Student: What is the target, and where does the binder sit?

Tutor: It is a VanY/endolysin DD-carboxypeptidase of the peptidase M15B and M15C group, from Ruminiclostridium. The site is mostly loops, which a 69-residue minibinder meets with its first and fourth helices. Every structure and binding outcome here is a prediction from a modelled interface, not a measurement.

Student: The target sequence is: MPSVKFKYPDEKSVYPKLISAVNALCIAMGKSCTCTSGYRSLEKQKIINAQKLAERKDNYQKPNGAVYNKQGQCIAAEYGKSNHCYCIAMDISDGWFKALTNKEIEKFGLVKPMSYEPWHVQLIEHTGLTLAQKIALKESVLGIKRS

The starting binder is: MIKLLKKLMLAYYRQDKKEQAKVMKRIRREVSKELKKEVNEALNYIDNGYPQEAENKVGEIKEKDEKLQ

This is the structural model for those sequences.
Amino acid sequence: MPSVKFKYPDEKSVYPKLISAVNALCIAMGKSCTCTSGYRSLEKQKIINAQKLAERKDNYQKPNGAVYNKQGQCIAAEYGKSNHCYCIAMDISDGWFKALTNKEIEKFGLVKPMSYEPWHVQLIEHTGLTLAQKIALKESVLGIKRS
Amino acid sequence: MIKLLKKLMLAYYRQDKKEQAKVMKRIRREVSKELKKEVNEALNYIDNGYPQEAENKVGEIKEKDEKLQ
């Protein structure tokens, strides 16, 4: 069966309904795909942000972790703001996936919230979650119970 | 108000500029005094093409709205 495959095993901790929705899309298209970025721990986010900071000498980093280029554009997210950190986002690298529009994927409950990131996909139902809701989803996926 | 903000985000994702404008007008007309500053920040993120920041702001507005009840 066509399905999403995870490039990095430590990133497999993704909300099951999101994985199921992407698998349904893969089945409908008759094509498998590759998730190149799934769950992103704080440790991994810090590594990514350090790499972005180092790409150019005039890039700069704010105390919240966000990295900017000299034009003031954010090129790496503030720590704790990425939906990857809450297990509710995936980046899918396949050209056929990147070419799909929001109109084409919405019947699977999927959305690409950023037109400039055609690889990044989330569930429509996760639009506008509170931080508490995102934390609860992360804890559910990772198997962490907090009272 | 949260329903209208989510409707705006969905119109943005669909690149439906007419629906975006219609929903933004309703949001500006209907926003409470207590939420106006935060809602305007979300609208500014949409206007400037920052949908992830806008979505995060909607979540923050939802938390604030729940506290005001």

Call the best design so far the template. I only have budget for candidates that improve binding. Does the binder swap G49L qualify?

Tutor: It doesn't; predicted binding drops sharply. The binder's G49 lies in a loop and grazes target Y116, and with leucine no reliable complex emerges. The loop may need glycine's small size or backbone freedom.

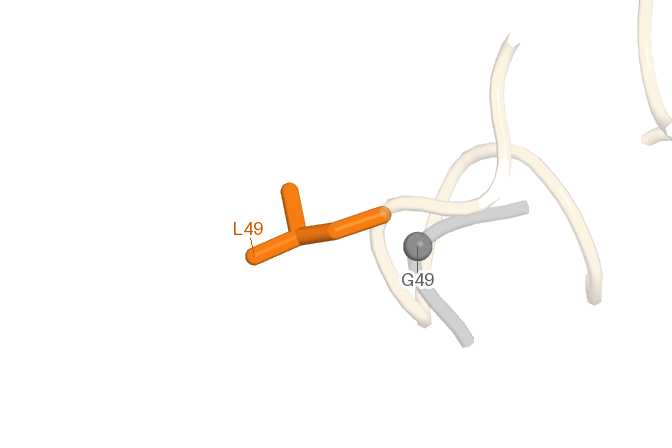
G49L, with no target residue near enough to draw; close-ups show old side chains in gray, new ones in orange and target residues in blue. Each close-up shows one of several predicted models, with close polar atoms joined by dashes; only those that persist from model to model count as bonds in the text.

Student: Does E55R make this a better binder?

Tutor: No, it is predicted to be far worse. E55, on binder helix 4, rests against target T127 and hydrogen-bonds to the backbone of G128. Arginine, longer and oppositely charged, leaves the binder without a convincing placement.

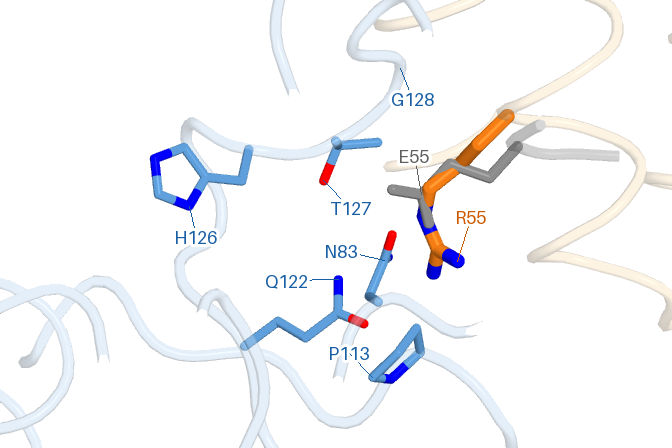
E55R, with target N83, T127 and G128.

Student: Following N40E, how does the candidate compare with the template?

Tutor: It is predicted to bind better and becomes the template. Position 40, on binder helix 3, makes no lasting target contact as either residue, so the contacts don't explain the gain.

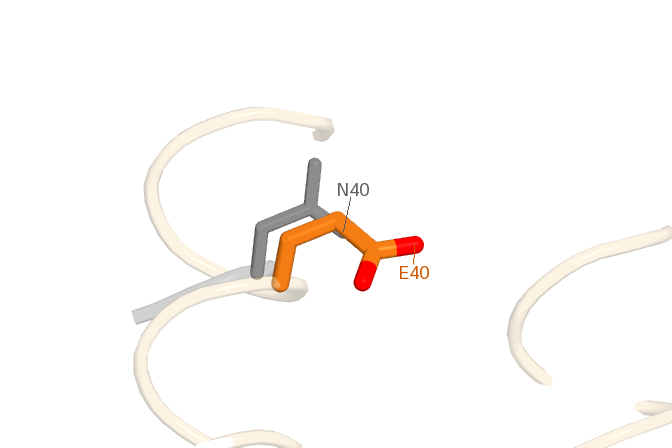
N40E, with no target residue near enough to draw.

Student: Does E60M earn a place in my budget?

Tutor: It doesn't; computed binding falls steeply. Binder E60, on helix 4, forms a salt bridge with target K81 in the starting design, though it only brushes it in this template. With methionine the docking is uncertain, so the negative charge may matter even at a distance.

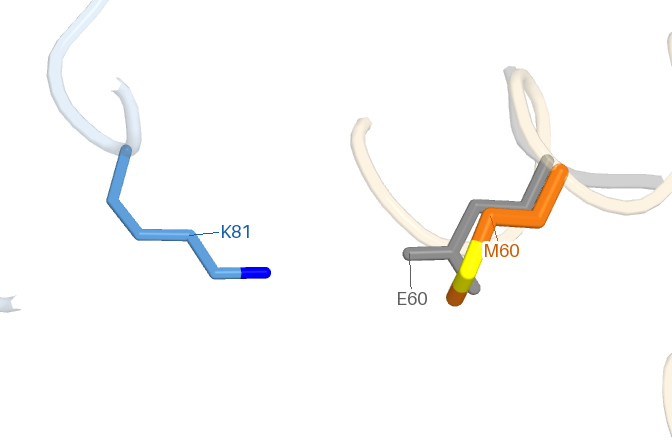
E60M laid onto the earlier design's pose, with target K81.

Student: Does E55L improve the binder?

Tutor: No, it is expected to bind much less well. The template's glutamate lies against target T127, while the leucine candidate has no dependable fit. A hydrocarbon side chain seems a poor substitute for a carboxylate here.

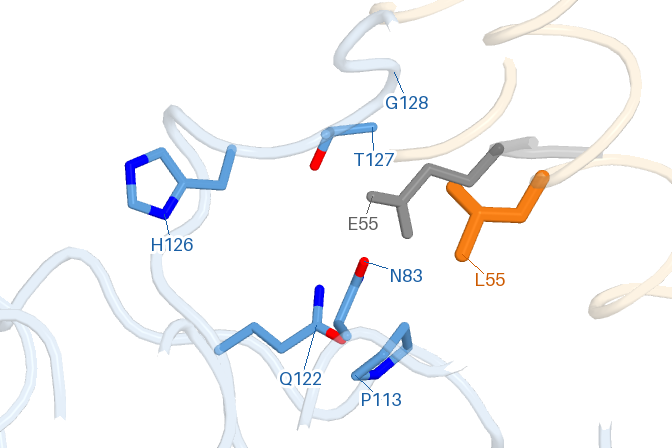
E55L, with target N83, P113 and T127.

Student: How does R14K compare with the template?

Tutor: Its predicted binding is far worse. R14, on binder helix 1, forms a salt bridge with target E106. Lysine keeps the charge, yet no clear binding mode survives, suggesting that arginine's reach or broad guanidinium group matters.

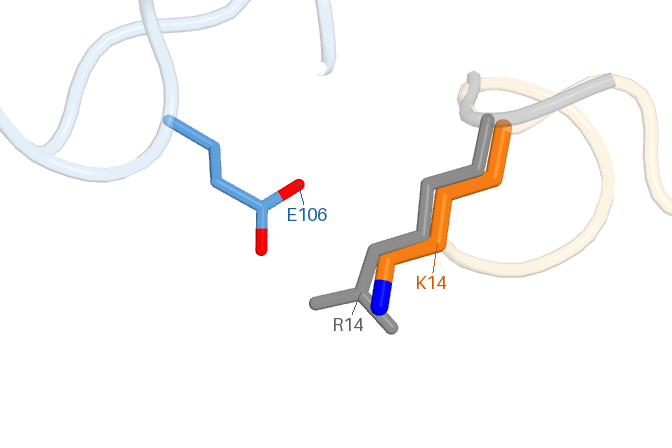
R14K, with target E106.

Student: Does P51F qualify for the budget?

Tutor: It doesn't; modelled binding goes down a long way. P51, on binder helix 4, nestles against target P113, M114 and Y116. Phenylalanine gives no trustworthy complex, perhaps because it is too bulky for that hydrophobic patch or lacks proline's backbone constraint.

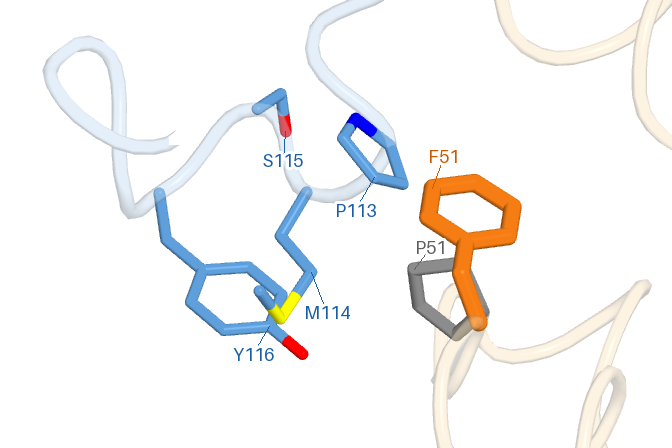
P51F laid onto the earlier design's pose, with target P113, M114 and Y116.

Student: Does Y13N make a better binder?

Tutor: No, a far worse one by prediction. Y13, on binder helix 1, makes a backbone hydrogen bond to target N102 and presses against V111, P113 and T127. With asparagine the placement is unresolved; a small amide probably cannot cover the surface that the ring does.

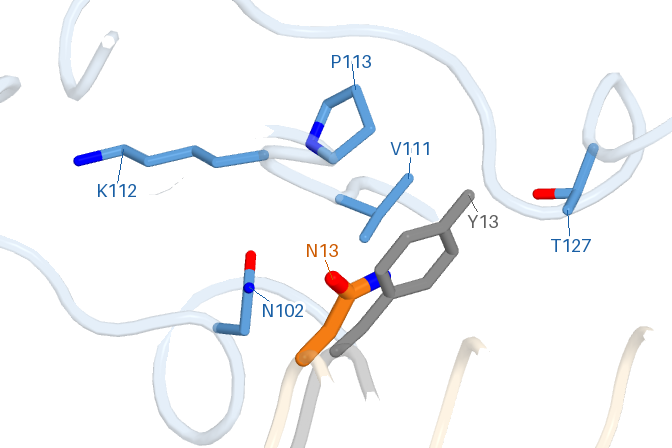
Y13N, with target N102, V111, P113 and T127.

Student: Following Y13S, E55S and G59L together, how does binding compare?

Tutor: It is computed to be far weaker, with no settled arrangement. The serines remove the binder's Y13 ring and shorten E55, both of which touch target T127. Leucine adds bulk on helix 4 where G59 skims target G128, L129 and T130. No single swap can be blamed.

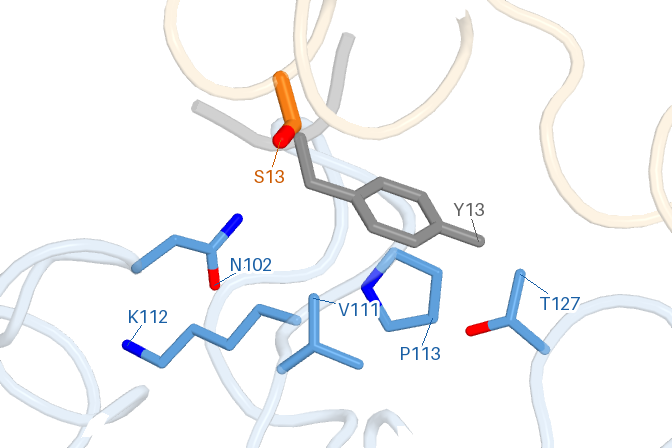
Y13S laid onto the earlier design's pose, with target V111, P113 and T127.

Student: Does the combination of Y13N, N56E and K62S merit my budget?

Tutor: It doesn't; predicted binding falls heavily, and the fit becomes doubtful. In the template, binder N56 hydrogen-bonds to target K134 and binder K62 leans on target T130, both from helix 4. Y13N is already very damaging alone, so this says little about the other two swaps.

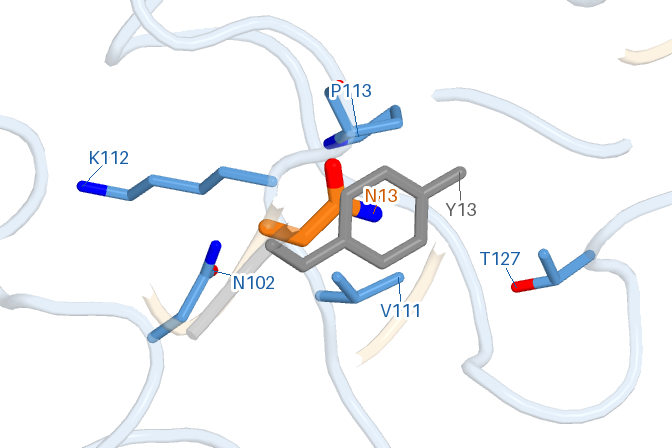
Y13N from the combined swaps, with target N102, V111 and P113.

Student: Is the binder better with E55F?

Tutor: No, it is predicted to be much worse. Glutamate's contact with target T127 gives way to an uncertain complex. An aromatic ring apparently suits this position no better than leucine does.

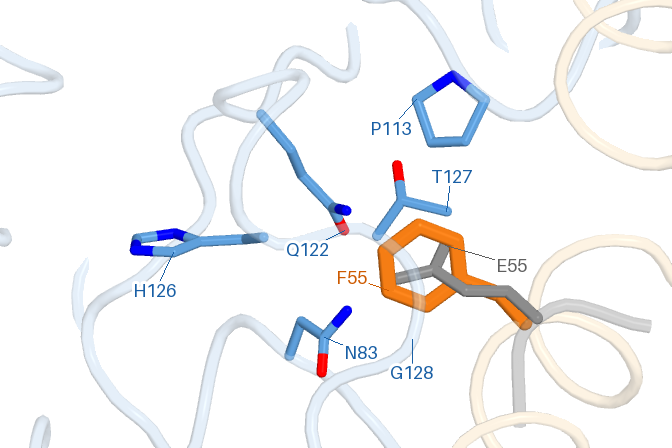
E55F, with target N83, H126 and T127.

Student: Where does Q15M stand against the template?

Tutor: Far below it in expected binding. Q15 sits in a binder loop without a persistent target contact, yet the methionine candidate cannot be placed reliably. The contacts leave this loss unexplained.

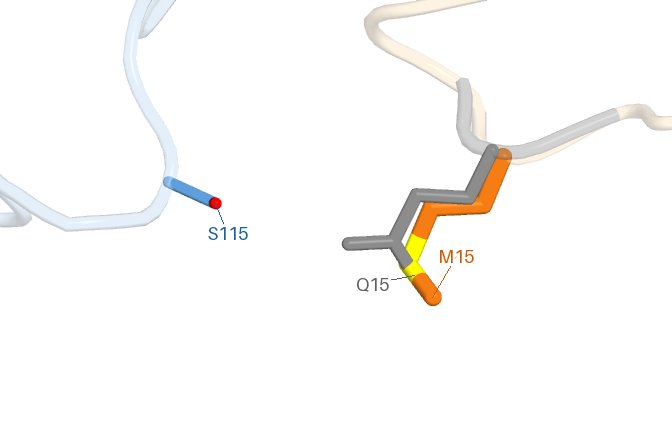
Q15M laid onto the earlier design's pose, with target S115.

Student: Is P51G worth my budget?

Tutor: It isn't; computed binding drops greatly, with no credible docking. Glycine removes the ring that meets target P113, M114 and Y116 and loosens the backbone. Since both larger and smaller residues lose, proline's particular shape or rigidity probably matters.

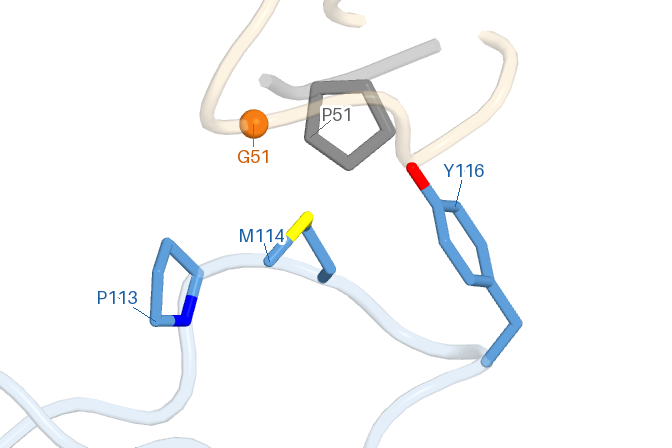
P51G, with target P113, M114 and Y116.

Student: Does Q52H make this a better binder?

Tutor: Yes, it is predicted to, and it joins N40E in the template. Q52, on binder helix 4, lies against target M114. Histidine keeps that contact and adds a hydrogen bond to the backbone of target K81, while binder E55 gains one to target N83. A ring able both to pack and to hydrogen-bond may suit this partly polar spot.

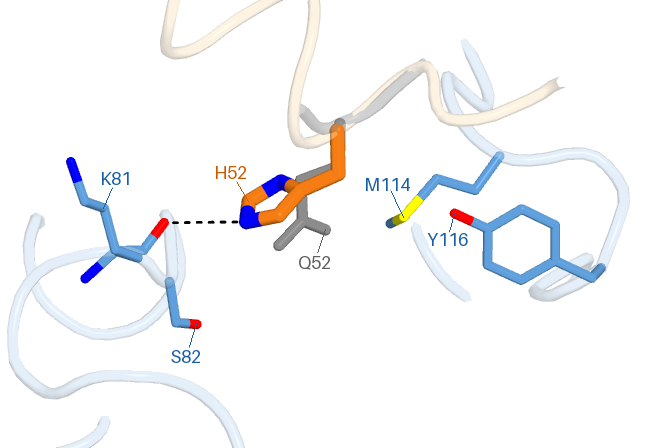
Q52H, with target K81, S82, M114 and Y116.

Student: Following E55Y, how does the candidate compare with this template?

Tutor: It is modelled to bind far worse. Tyrosine keeps glutamate's hydrogen bond to target N83 and its contact with T127, adds packing against N83, H126 and G128, and bonds to the H126 backbone. Binder E63 also gains contacts with target T130 and the L131 backbone. These additions don't explain a loss; glutamate's charge may count for more than extra contact.

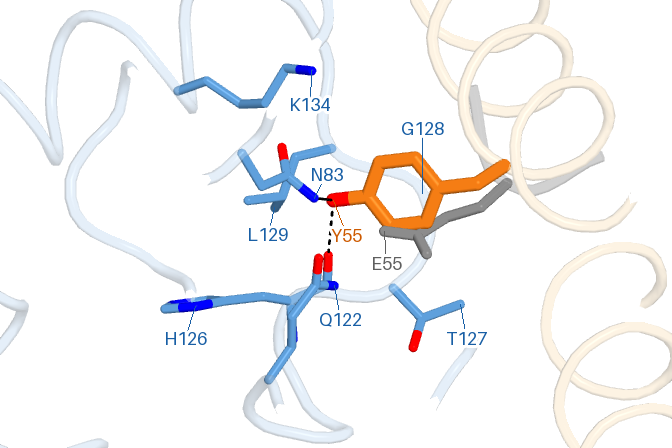
E55Y, with target N83, H126, T127 and G128.

Student: Does E55I qualify for my budget?

Tutor: It doesn't; predicted binding declines sharply. Isoleucine touches target P113 but gives up the N83 hydrogen bond and the T127 contact. Binder E63 picks up target T130, which apparently cannot compensate for losing the carboxylate.

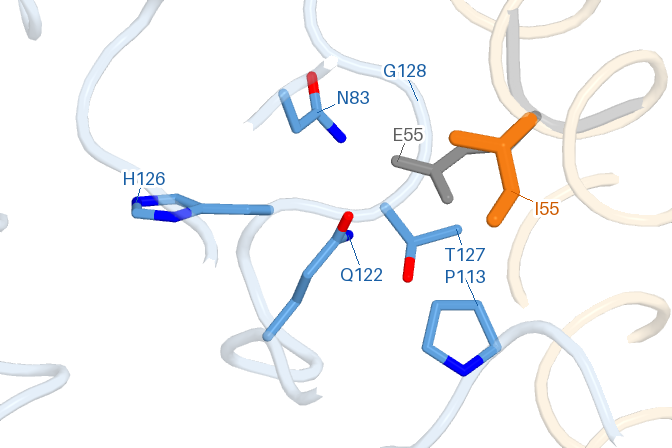
E55I, with target N83, P113 and T127.

Student: Does P51L give a better binder?

Tutor: No, a far worse one in the prediction. Leucine is hydrophobic, like the target patch of P113, M114 and Y116 that proline occupies, but yields no well-defined complex. That again points to proline's geometry.

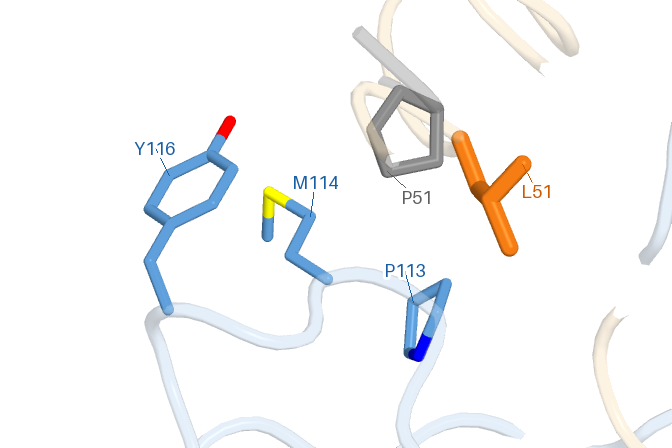
P51L, with target P113, M114 and Y116.

Student: With K22R, D47E and Y50H together, how does binding compare?

Tutor: It is predicted to be better, and all three enter the template. Binder positions 22, on helix 2, and 47, on helix 3, hold no stable target contact before or after. In the loop, Y50 has none either, while H50 just grazes target G72. That hardly explains the gain, and no swap can take the credit alone.

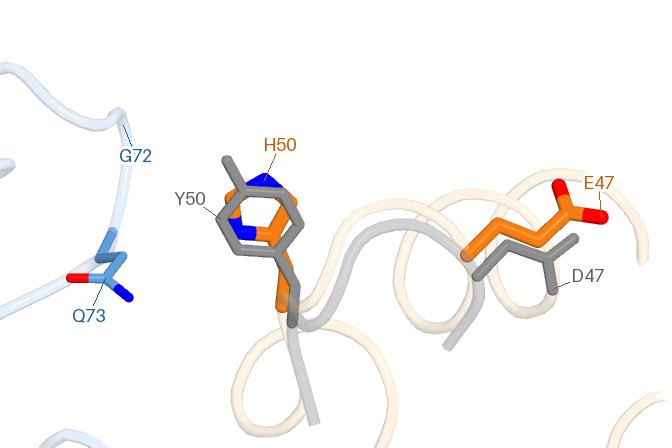
Y50H and D47E, with target G72 and Q73.

Student: Does H52Q deserve my budget?

Tutor: It doesn't; expected binding goes down, so histidine stays. In this template binder H52 sits against target A77 and M114, without the K81 hydrogen bond, and glutamine retains only M114. Histidine wins in both backgrounds, so its advantage may lie in overall fit more than in one bond.

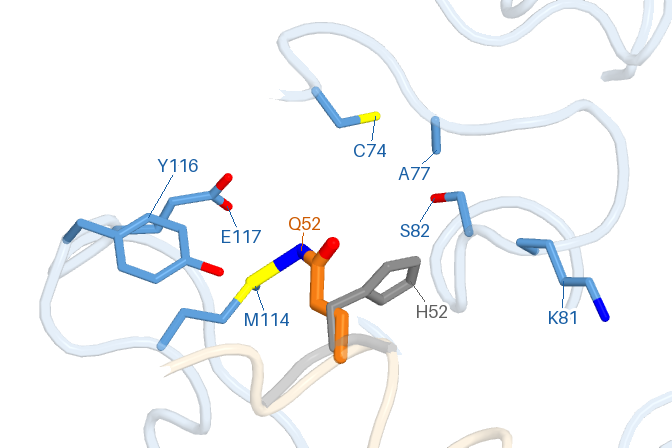
H52Q, with target A77, K81 and M114.

Student: Which design is best overall?

Tutor: The one carrying K22R, N40E, D47E, Y50H and Q52H. It is predicted to bind far better than the start, with a confidently modelled interface.

Its sequence is: MIKLLKKLMLAYYRQDKKEQARVMKRIRREVSKELKKEVEEALNYIENGHPHEAENKVGEIKEKDEKLQ

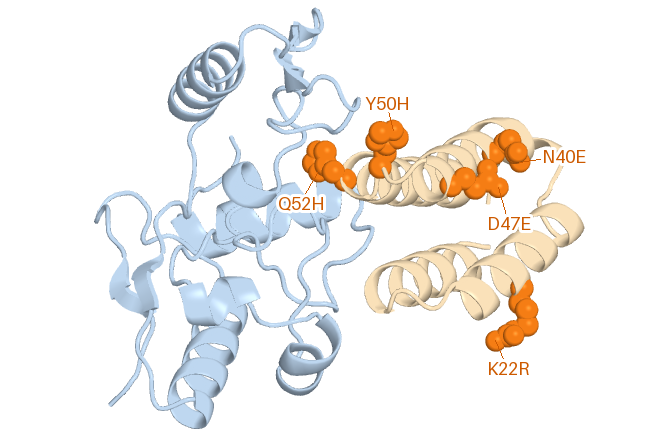
The final complex, with the target pale blue, the binder pale orange and side chains that differ from the start as orange spheres.

Student: What does this target want from a binder?

Tutor: On binder helix 1, the predictions favor tyrosine's ring at 13, against target V111, P113 and T127, and arginine at 14, paired with target E106. On helix 4 they favor proline at 51 against target P113, M114 and Y116, histidine at 52 against A77 and M114, glutamate at 55 for N83 and T127, and glutamate at 60 for K81.

Binder M9 and V58 add packing against target T127 and G128 respectively. Binder N56 hydrogen-bonds to target K81 and K134, and binder K62 meets target T130 and Q133, though none of these four is tested alone.

The predictions argue against trading binder E55 for a positive, aliphatic or aromatic residue, replacing P51, shrinking Y13, or putting lysine at 14, leucine at 49 or methionine at 15 or 60. They favor preserving the central contacts and making modest polar swaps around them.